Nanobody edits at an acidic surface of a Lactobacillus PTS subunit IIA

A carboxylate gives up water reluctantly, so a binder that covers one generally has to supply hydrogen bonds or an opposite charge in return. The site on Lactobacillus PTS sugar transporter subunit IIA posed this problem: its largely helical surface mixed aspartates and glutamates with aliphatic residues, tyrosines and arginines.

Target sequence: MDNFLIVSHGEYAKATLASCEMIAGKLSNVKAIAFKQTMNQDDLLDEIAQTAESFEQVPTIIVDIAGGTPANAALRYYCGYCWRHSSECCITLPTDSS

Starting nanobody sequence: EVQLVESGGGLVQPGGSLRLSCAASGRTFSDYIMGWFRQAPGQEREFVALIFMGGSSADYSDSAKGRFTISRDNAKNTVYLQMNSLKPEDTGVYFCAARDIRSREYPYWGQGTQVTVSS

All structures and binding effects were computed rather than measured, and could be mistaken. Numbering runs sequentially along each chain instead of following an antibody scheme, and edits always refer to the binder.

In the starting design, the binder's CDR2 loop hydrogen-bonded to target Asp46 and Gln50, with Phe52 lying across target Asp46, Ala49, Gln50 and Glu53. In CDR3, Arg99 formed a salt bridge with target Glu53, and Ile101 rested against target Ala49 and Tyr77.

Step 1. Given Ile33Met, Asp59Gly and Asp100Ser, the variant was expected to fall short of the starting design in binding, and was set aside. Ile33 in CDR1 had grazed target Glu53, Asp59 had hydrogen-bonded to target Gln50, and Asp100 had rested on target Tyr81. The variant could not be placed reliably. Glycine cannot supply the side-chain bond to Gln50, which may have contributed.

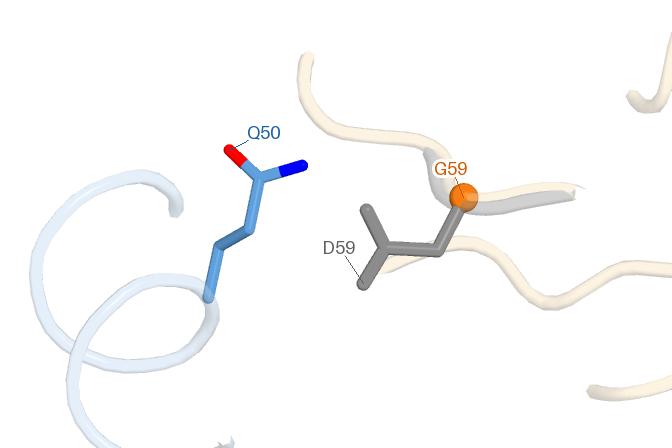
Asp59Gly beside target Gln50, with the variant laid onto the earlier pose, the old side chain in gray, the new in orange and target residues in blue. Each close-up shows one of several predicted models, with close polar atoms joined by dashes; the discussion ignores those that don't recur across predictions.

Step 2. Per the model, Asp31Thr, Phe52Leu and Arg102Leu probably impaired recognition of the target, and the starting design was kept. No dependable pose emerged. Asp31 and Arg102 had made only glancing contacts, so the likeliest cause was the loss of the broad Phe52 ring from the target helix, although the edits were not separated.

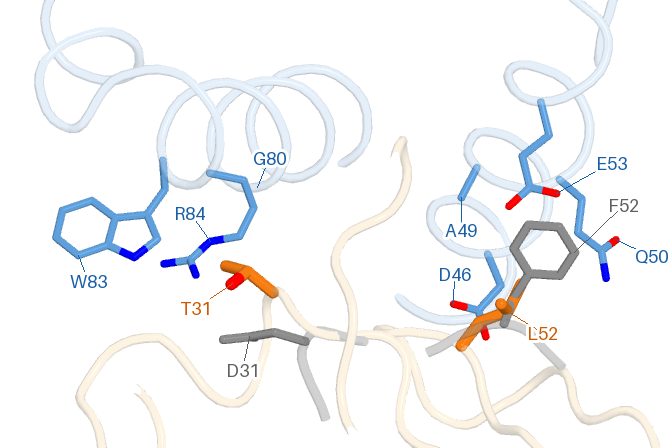
Phe52Leu and Asp31Thr with target Asp46, Ala49, Gln50, Glu53 and Trp83.

Step 3. The Phe52Tyr and Ile101Val variant was predicted to bind far more strongly than the starting design, and became the best design so far. Tyr52 covered the same target residues as phenylalanine. The shorter Val101 kept target Tyr77 and exchanged Ala49 for Tyr81, while binder Met53 picked up Ala49 and binder Ala58 lost its backbone bond to target Gln50. A hydroxyl may suit the polar surroundings of position 52, but these modest changes did not explain so large a gain.

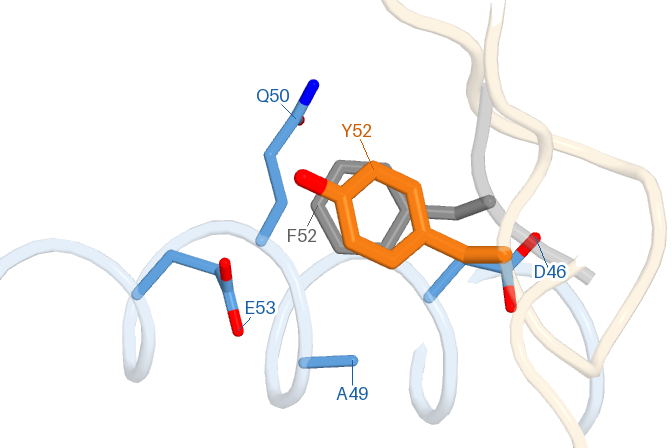
Phe52Tyr with target Asp46, Ala49, Gln50 and Glu53.

Step 4. The binder with Gly54Tyr was expected to bind more avidly than the best design so far, and the edit was carried forward. Glycine had offered only a backbone hydrogen bond to target Asp46. Tyrosine kept it, lay against target Asp42 and Asp46, and hydrogen-bonded to target Arg76, suggesting that a long ring with a polar tip reached previously unused surface. Nearby, binder Ser57 and Ala58 gained bonds to target Gln50, though Ser57 lost one to Asp46.

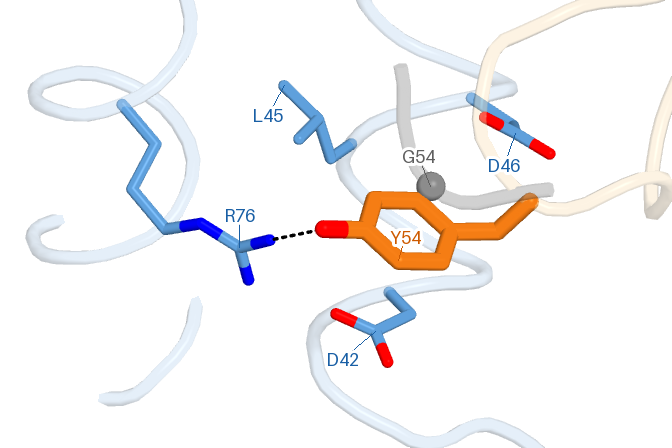
Gly54Tyr with target Asp42, Leu45, Asp46 and Arg76.

Step 5. Within the binder, Ser56Thr, Arg102Leu and Arg104Glu decreased the predicted affinity, and were dropped. Thr56 reproduced the serine's contacts with target Asp43 and Asp46. Leu102 lay on target Val58, Tyr77 and Tyr81 but lacked the arginine's bond to the Tyr78 backbone. Arg104 had formed a salt bridge with target Glu53 and bonded to the Glu53 and Phe55 backbone, whereas Glu104 merely brushed target Glu56. Reversing the charge beside these acids was a plausible cause.

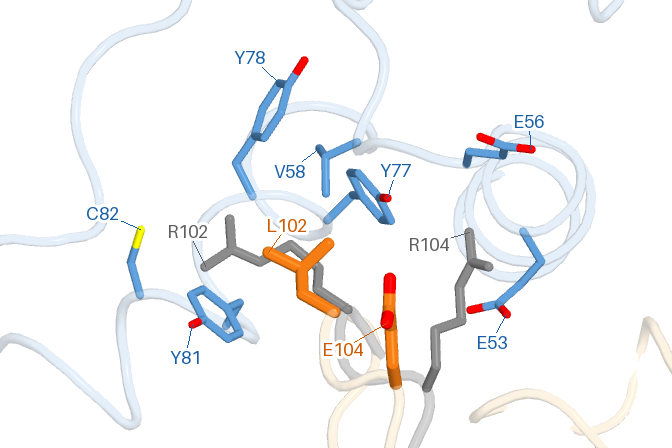
Arg102Leu and Arg104Glu with target Glu53, Glu56, Val58, Tyr77, Tyr78 and Tyr81.

Step 6. As a result of Arg104Trp, affinity was lost in the model, and arginine was retained. Tryptophan hydrogen-bonded to target Glu53 and spread over Glu56, Gln57 and Val58, but gave up the salt bridge and backbone bonds. In this design, added nonpolar surface apparently could not replace a positively charged donor.

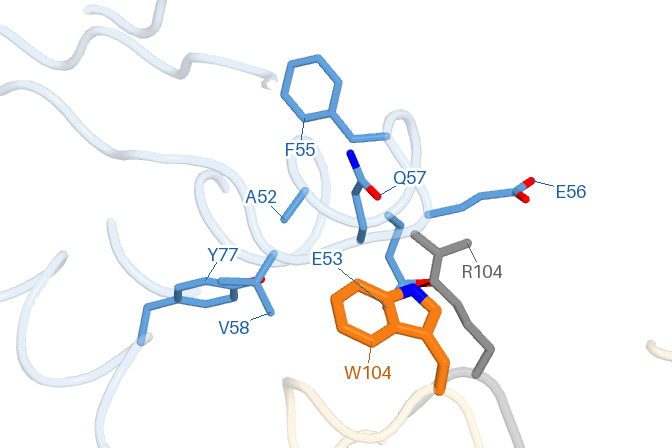
Arg104Trp with target Glu53, Phe55, Glu56, Gln57 and Val58.

Step 7. Given Tyr52Leu, the variant was expected to bind far less well than the best design so far, and was discarded. With the ring removed from target Asp46, Ala49, Gln50 and Glu53, no credible pose was found. This single edit supported the reading of step 2: hydrophobicity alone seemed insufficient where a flat aromatic ring had spanned the helix.

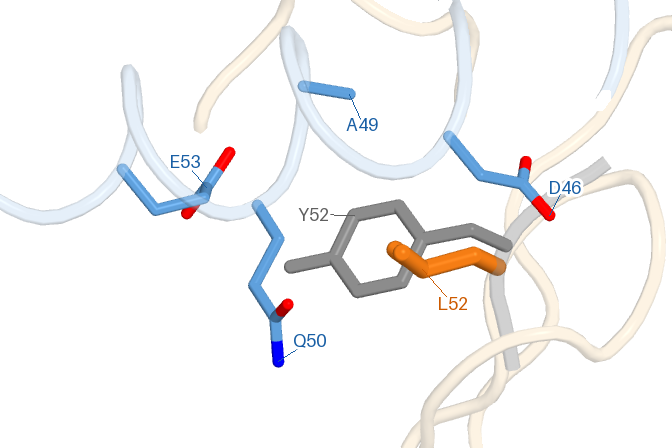
Tyr52Leu with target Asp46, Ala49, Gln50 and Glu53.

Step 8. Per the model, Gly55Thr and Asp100Pro probably impaired recognition severely, and neither was kept. Thr55 preserved the backbone bond to target Asp46 and added contacts with Asp43 and Asp46, but neighboring binder Ser56 lost hydrogen bonds to both. Position 100 made no stable contact before or after. Threonine may have disturbed the CDR2 turn, or proline may have constrained CDR3.

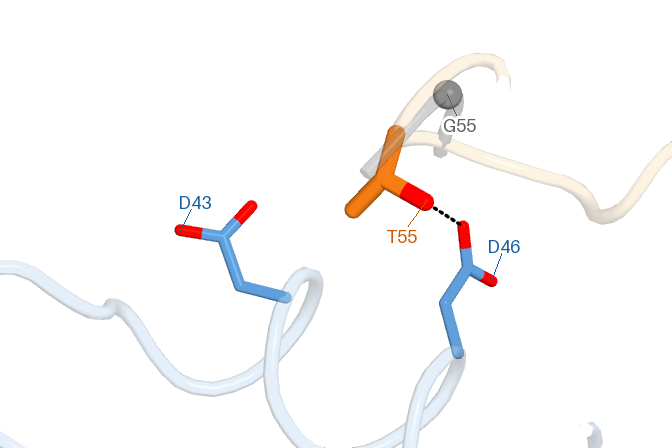
Gly55Thr with target Asp43 and Asp46.

Step 9. The Arg27Lys, Asp59Met and Arg102Lys variant appeared in the model to bind less strongly than the best design so far, which stood. Lys27 in CDR1 lost the arginine's hold on target Tyr81, and Met59 touched target Gln50 without hydrogen-bonding. Lys102 only skimmed target Tyr78 and Cys82, where arginine had packed on Tyr77 and Tyr78 and bonded to the backbone. Binder Arg104 also lost its salt bridge. Lysine preserved the charge but, it seemed, not the contacts of the flat guanidinium group.

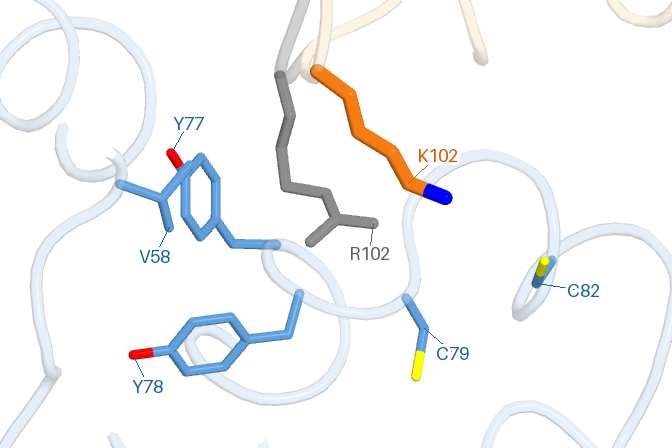
Arg102Lys with target Val58, Tyr77, Tyr78 and Cys82.

Step 10. The binder with Ser57Ala, Ala58Thr and Asp100His was expected to bind more avidly, and became the best design so far. Ala57 still lay against target Asp46 and Gln50 without the serine's hydrogen bond, and Thr58 kept the backbone bond to Gln50. His100 packed on and hydrogen-bonded to target Arg84, where aspartate had made no lasting contact. Binder Tyr52 gained a bond to target Glu53, and binder Arg102 one to the target Ala52 backbone. The histidine contact was a plausible benefit, but no edit could be credited alone.

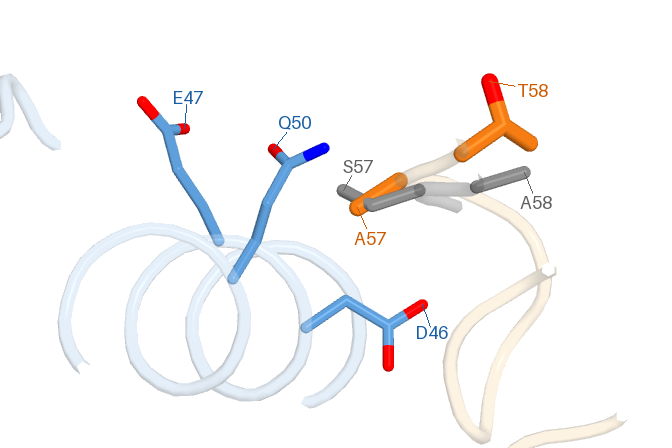
Ser57Ala and Ala58Thr with target Asp46, Glu47 and Gln50.

Step 11. Within the binder, Gly55Leu sharply decreased the predicted affinity, and glycine was retained. Gly55 had bonded to target Asp46 through its backbone, and the leucine variant had no reliable pose. Together with step 8, this suggested that the turn needed glycine's conformational freedom or small size to fit around the carboxylate.

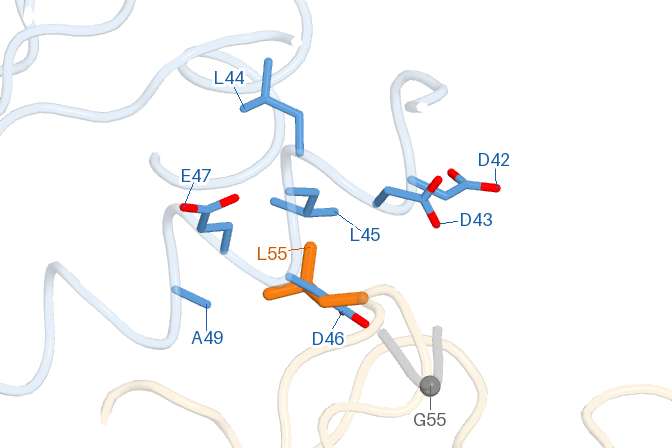
Gly55Leu, laid onto the earlier pose, with target Asp42, Asp43, Leu45 and Asp46.

Step 12. As a result of Tyr54Ala and Arg102Lys, much predicted affinity was lost, and both edits were dropped. The variant could not be positioned with confidence. Tyr54 had covered target Asp42, Leu45 and Asp46 and bonded to Arg76. Arg102 had by now been bonding to the backbone of target Ala52, Glu53, Phe55 and Glu56, and resting on Val58 and Tyr81. Either substitution could have removed an anchor.

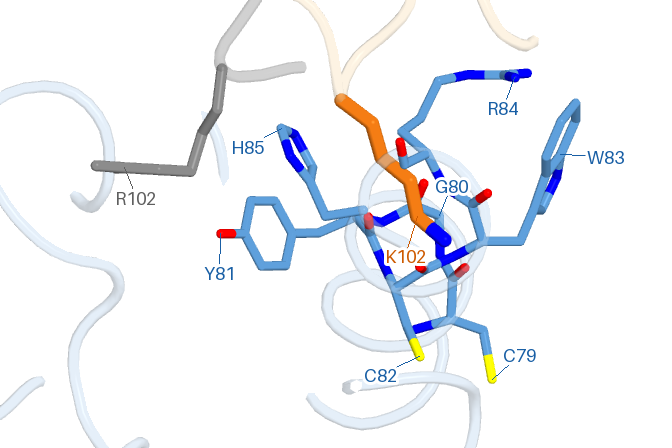
Arg102Lys, laid onto the earlier pose, with target Gly80, Tyr81, Trp83 and Arg84.

Step 13. Given Tyr52Thr, Ala57Val and Arg102Gly, the variant was expected to fall far short of the best design so far, and was discarded. Thr52 reached only target Asp46, Val57 matched the alanine's contacts, and Gly102 lost the arginine's network of bonds. Binder Thr58 and Asp59 also released target Gln50. Shortening two large side chains probably left too little of the site covered.

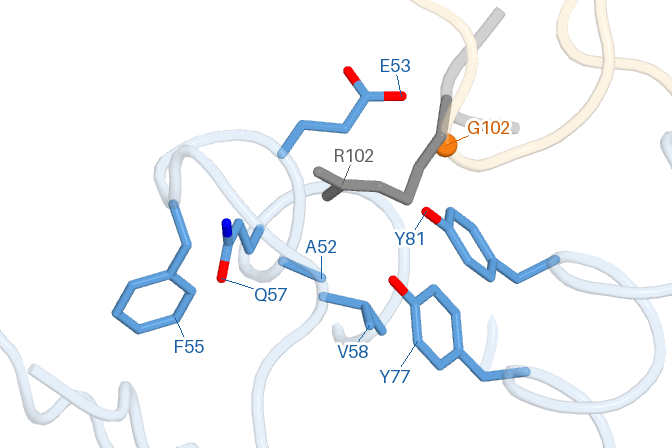
Arg102Gly with target Ala52, Glu53, Phe55, Val58 and Tyr81.

Step 14. Per the model, Thr58Ile probably left recognition about unchanged, and threonine stayed. Both residues bonded to target Gln50 through the backbone, which would explain why the side chain mattered little. Binder Ser56 exchanged a hydrogen bond to target Asp46 for one to Asp43.

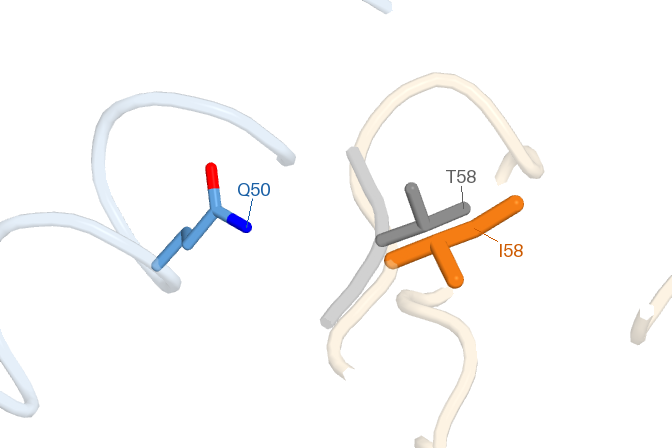
Thr58Ile with target Gln50.

Step 15. The Tyr54Trp, Ala57Gly and Asp59Arg variant was predicted to bind less strongly than the best design so far, and was not kept. Trp54 still covered target Asp42 and Asp46 but lost Leu45 and the bond to Arg76. Gly57 made only faint contact, and Arg59 and Thr58 no longer held target Gln50. The loss may have been shared between both ends of this CDR2 stretch.

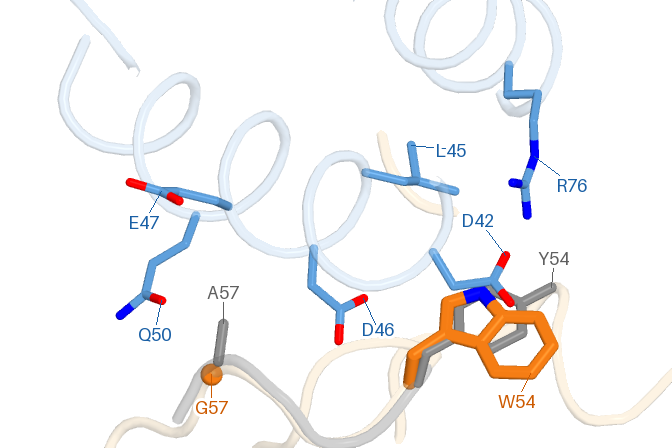
Tyr54Trp and Ala57Gly with target Asp42, Leu45, Asp46, Gln50 and Arg76.

Step 16. The binder with Ser30Glu, Ile33Val and Val101Ile was expected to bind about as avidly as the best design so far, which was retained. Glu30 grazed target Arg84, Val33 lost a marginal contact with target Glu53, and Ile101 kept target Tyr77 while exchanging Tyr81 for Leu45 and Ala49. The pose shifted: binder Asp31 formed a salt bridge with Arg84 as His100 stopped packing on it. Gains and losses apparently balanced.

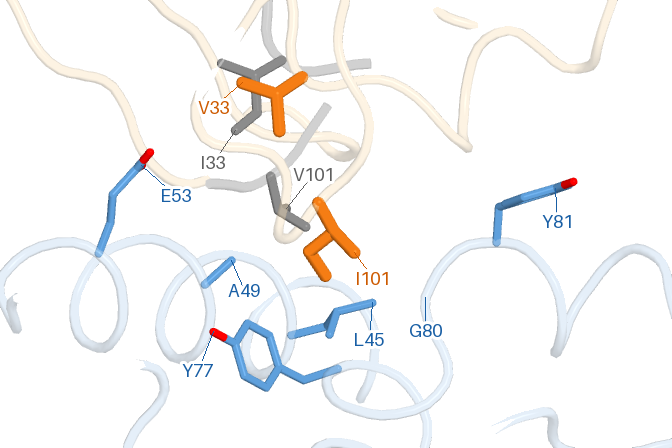
Val101Ile and Ile33Val with target Leu45, Ala49, Glu53, Tyr77 and Tyr81.

Step 17. Within the binder, Tyr54Asp and Arg99Asn greatly decreased the predicted affinity, and were rejected. No trustworthy pose remained. Aspartate would put a negative charge where tyrosine had covered target Asp42 and Asp46, and asparagine could not form the salt bridge to target Glu53. Both changes probably worsened the charge match.

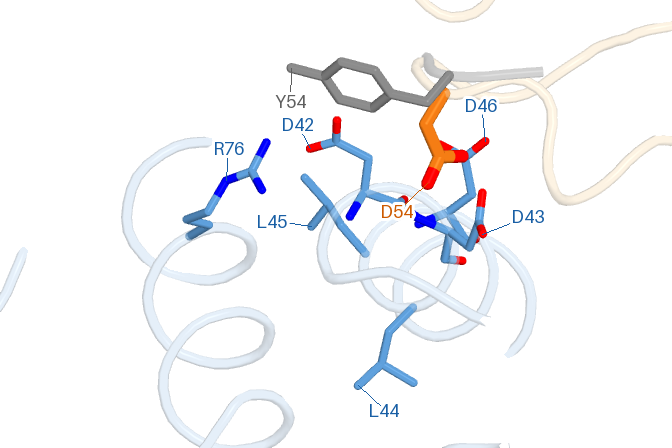
Tyr54Asp, laid onto the earlier pose, with target Asp42, Leu45, Asp46 and Arg76.

The best design overall was that of step 10, carrying Phe52Tyr, Gly54Tyr, Ser57Ala, Ala58Thr, Asp100His and Ile101Val. It was predicted to bind far better than the starting design, with moderate confidence in its modelled interface.

Final nanobody sequence: EVQLVESGGGLVQPGGSLRLSCAASGRTFSDYIMGWFRQAPGQEREFVALIYMYGSATDYSDSAKGRFTISRDNAKNTVYLQMNSLKPEDTGVYFCAARHVRSREYPYWGQGTQVTVSS

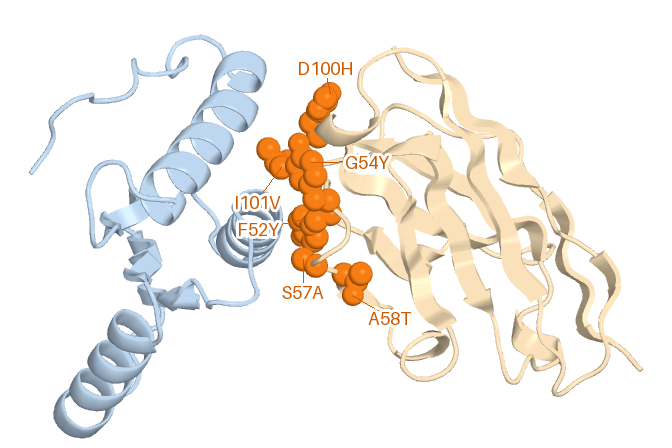
The whole final complex, with the target in pale blue, the binder in pale orange and side chains that differ from the start as orange spheres.

The predictions favored a CDR2 loop that surrounded target Asp46 with backbone hydrogen bonds from binder positions 53 to 56. Single edits supported an aromatic ring at binder position 52, tyrosine at 54 reaching target Arg76, and glycine at 55. Position 58 accepted threonine or isoleucine, since it held target Gln50 through its backbone. Combined edits gave weaker support for Asp59 bonding to Gln50 and for a small residue at 57.

In CDR3, the predictions favored Arg99 paired with target Glu53 and Arg102 bonding to the nearby target backbone, with histidine at 100 against target Arg84 and valine or isoleucine at 101 against target Tyr77. None of these was tested alone. Arginine at 104 was preferred when tested, although it was not among the final design's main contacts. The changes to avoid, as predicted, were nonaromatic residues at 52, bulk at 55, acidic side chains facing the target's carboxylates, and replacement of the CDR3 arginines, even by lysine at 102.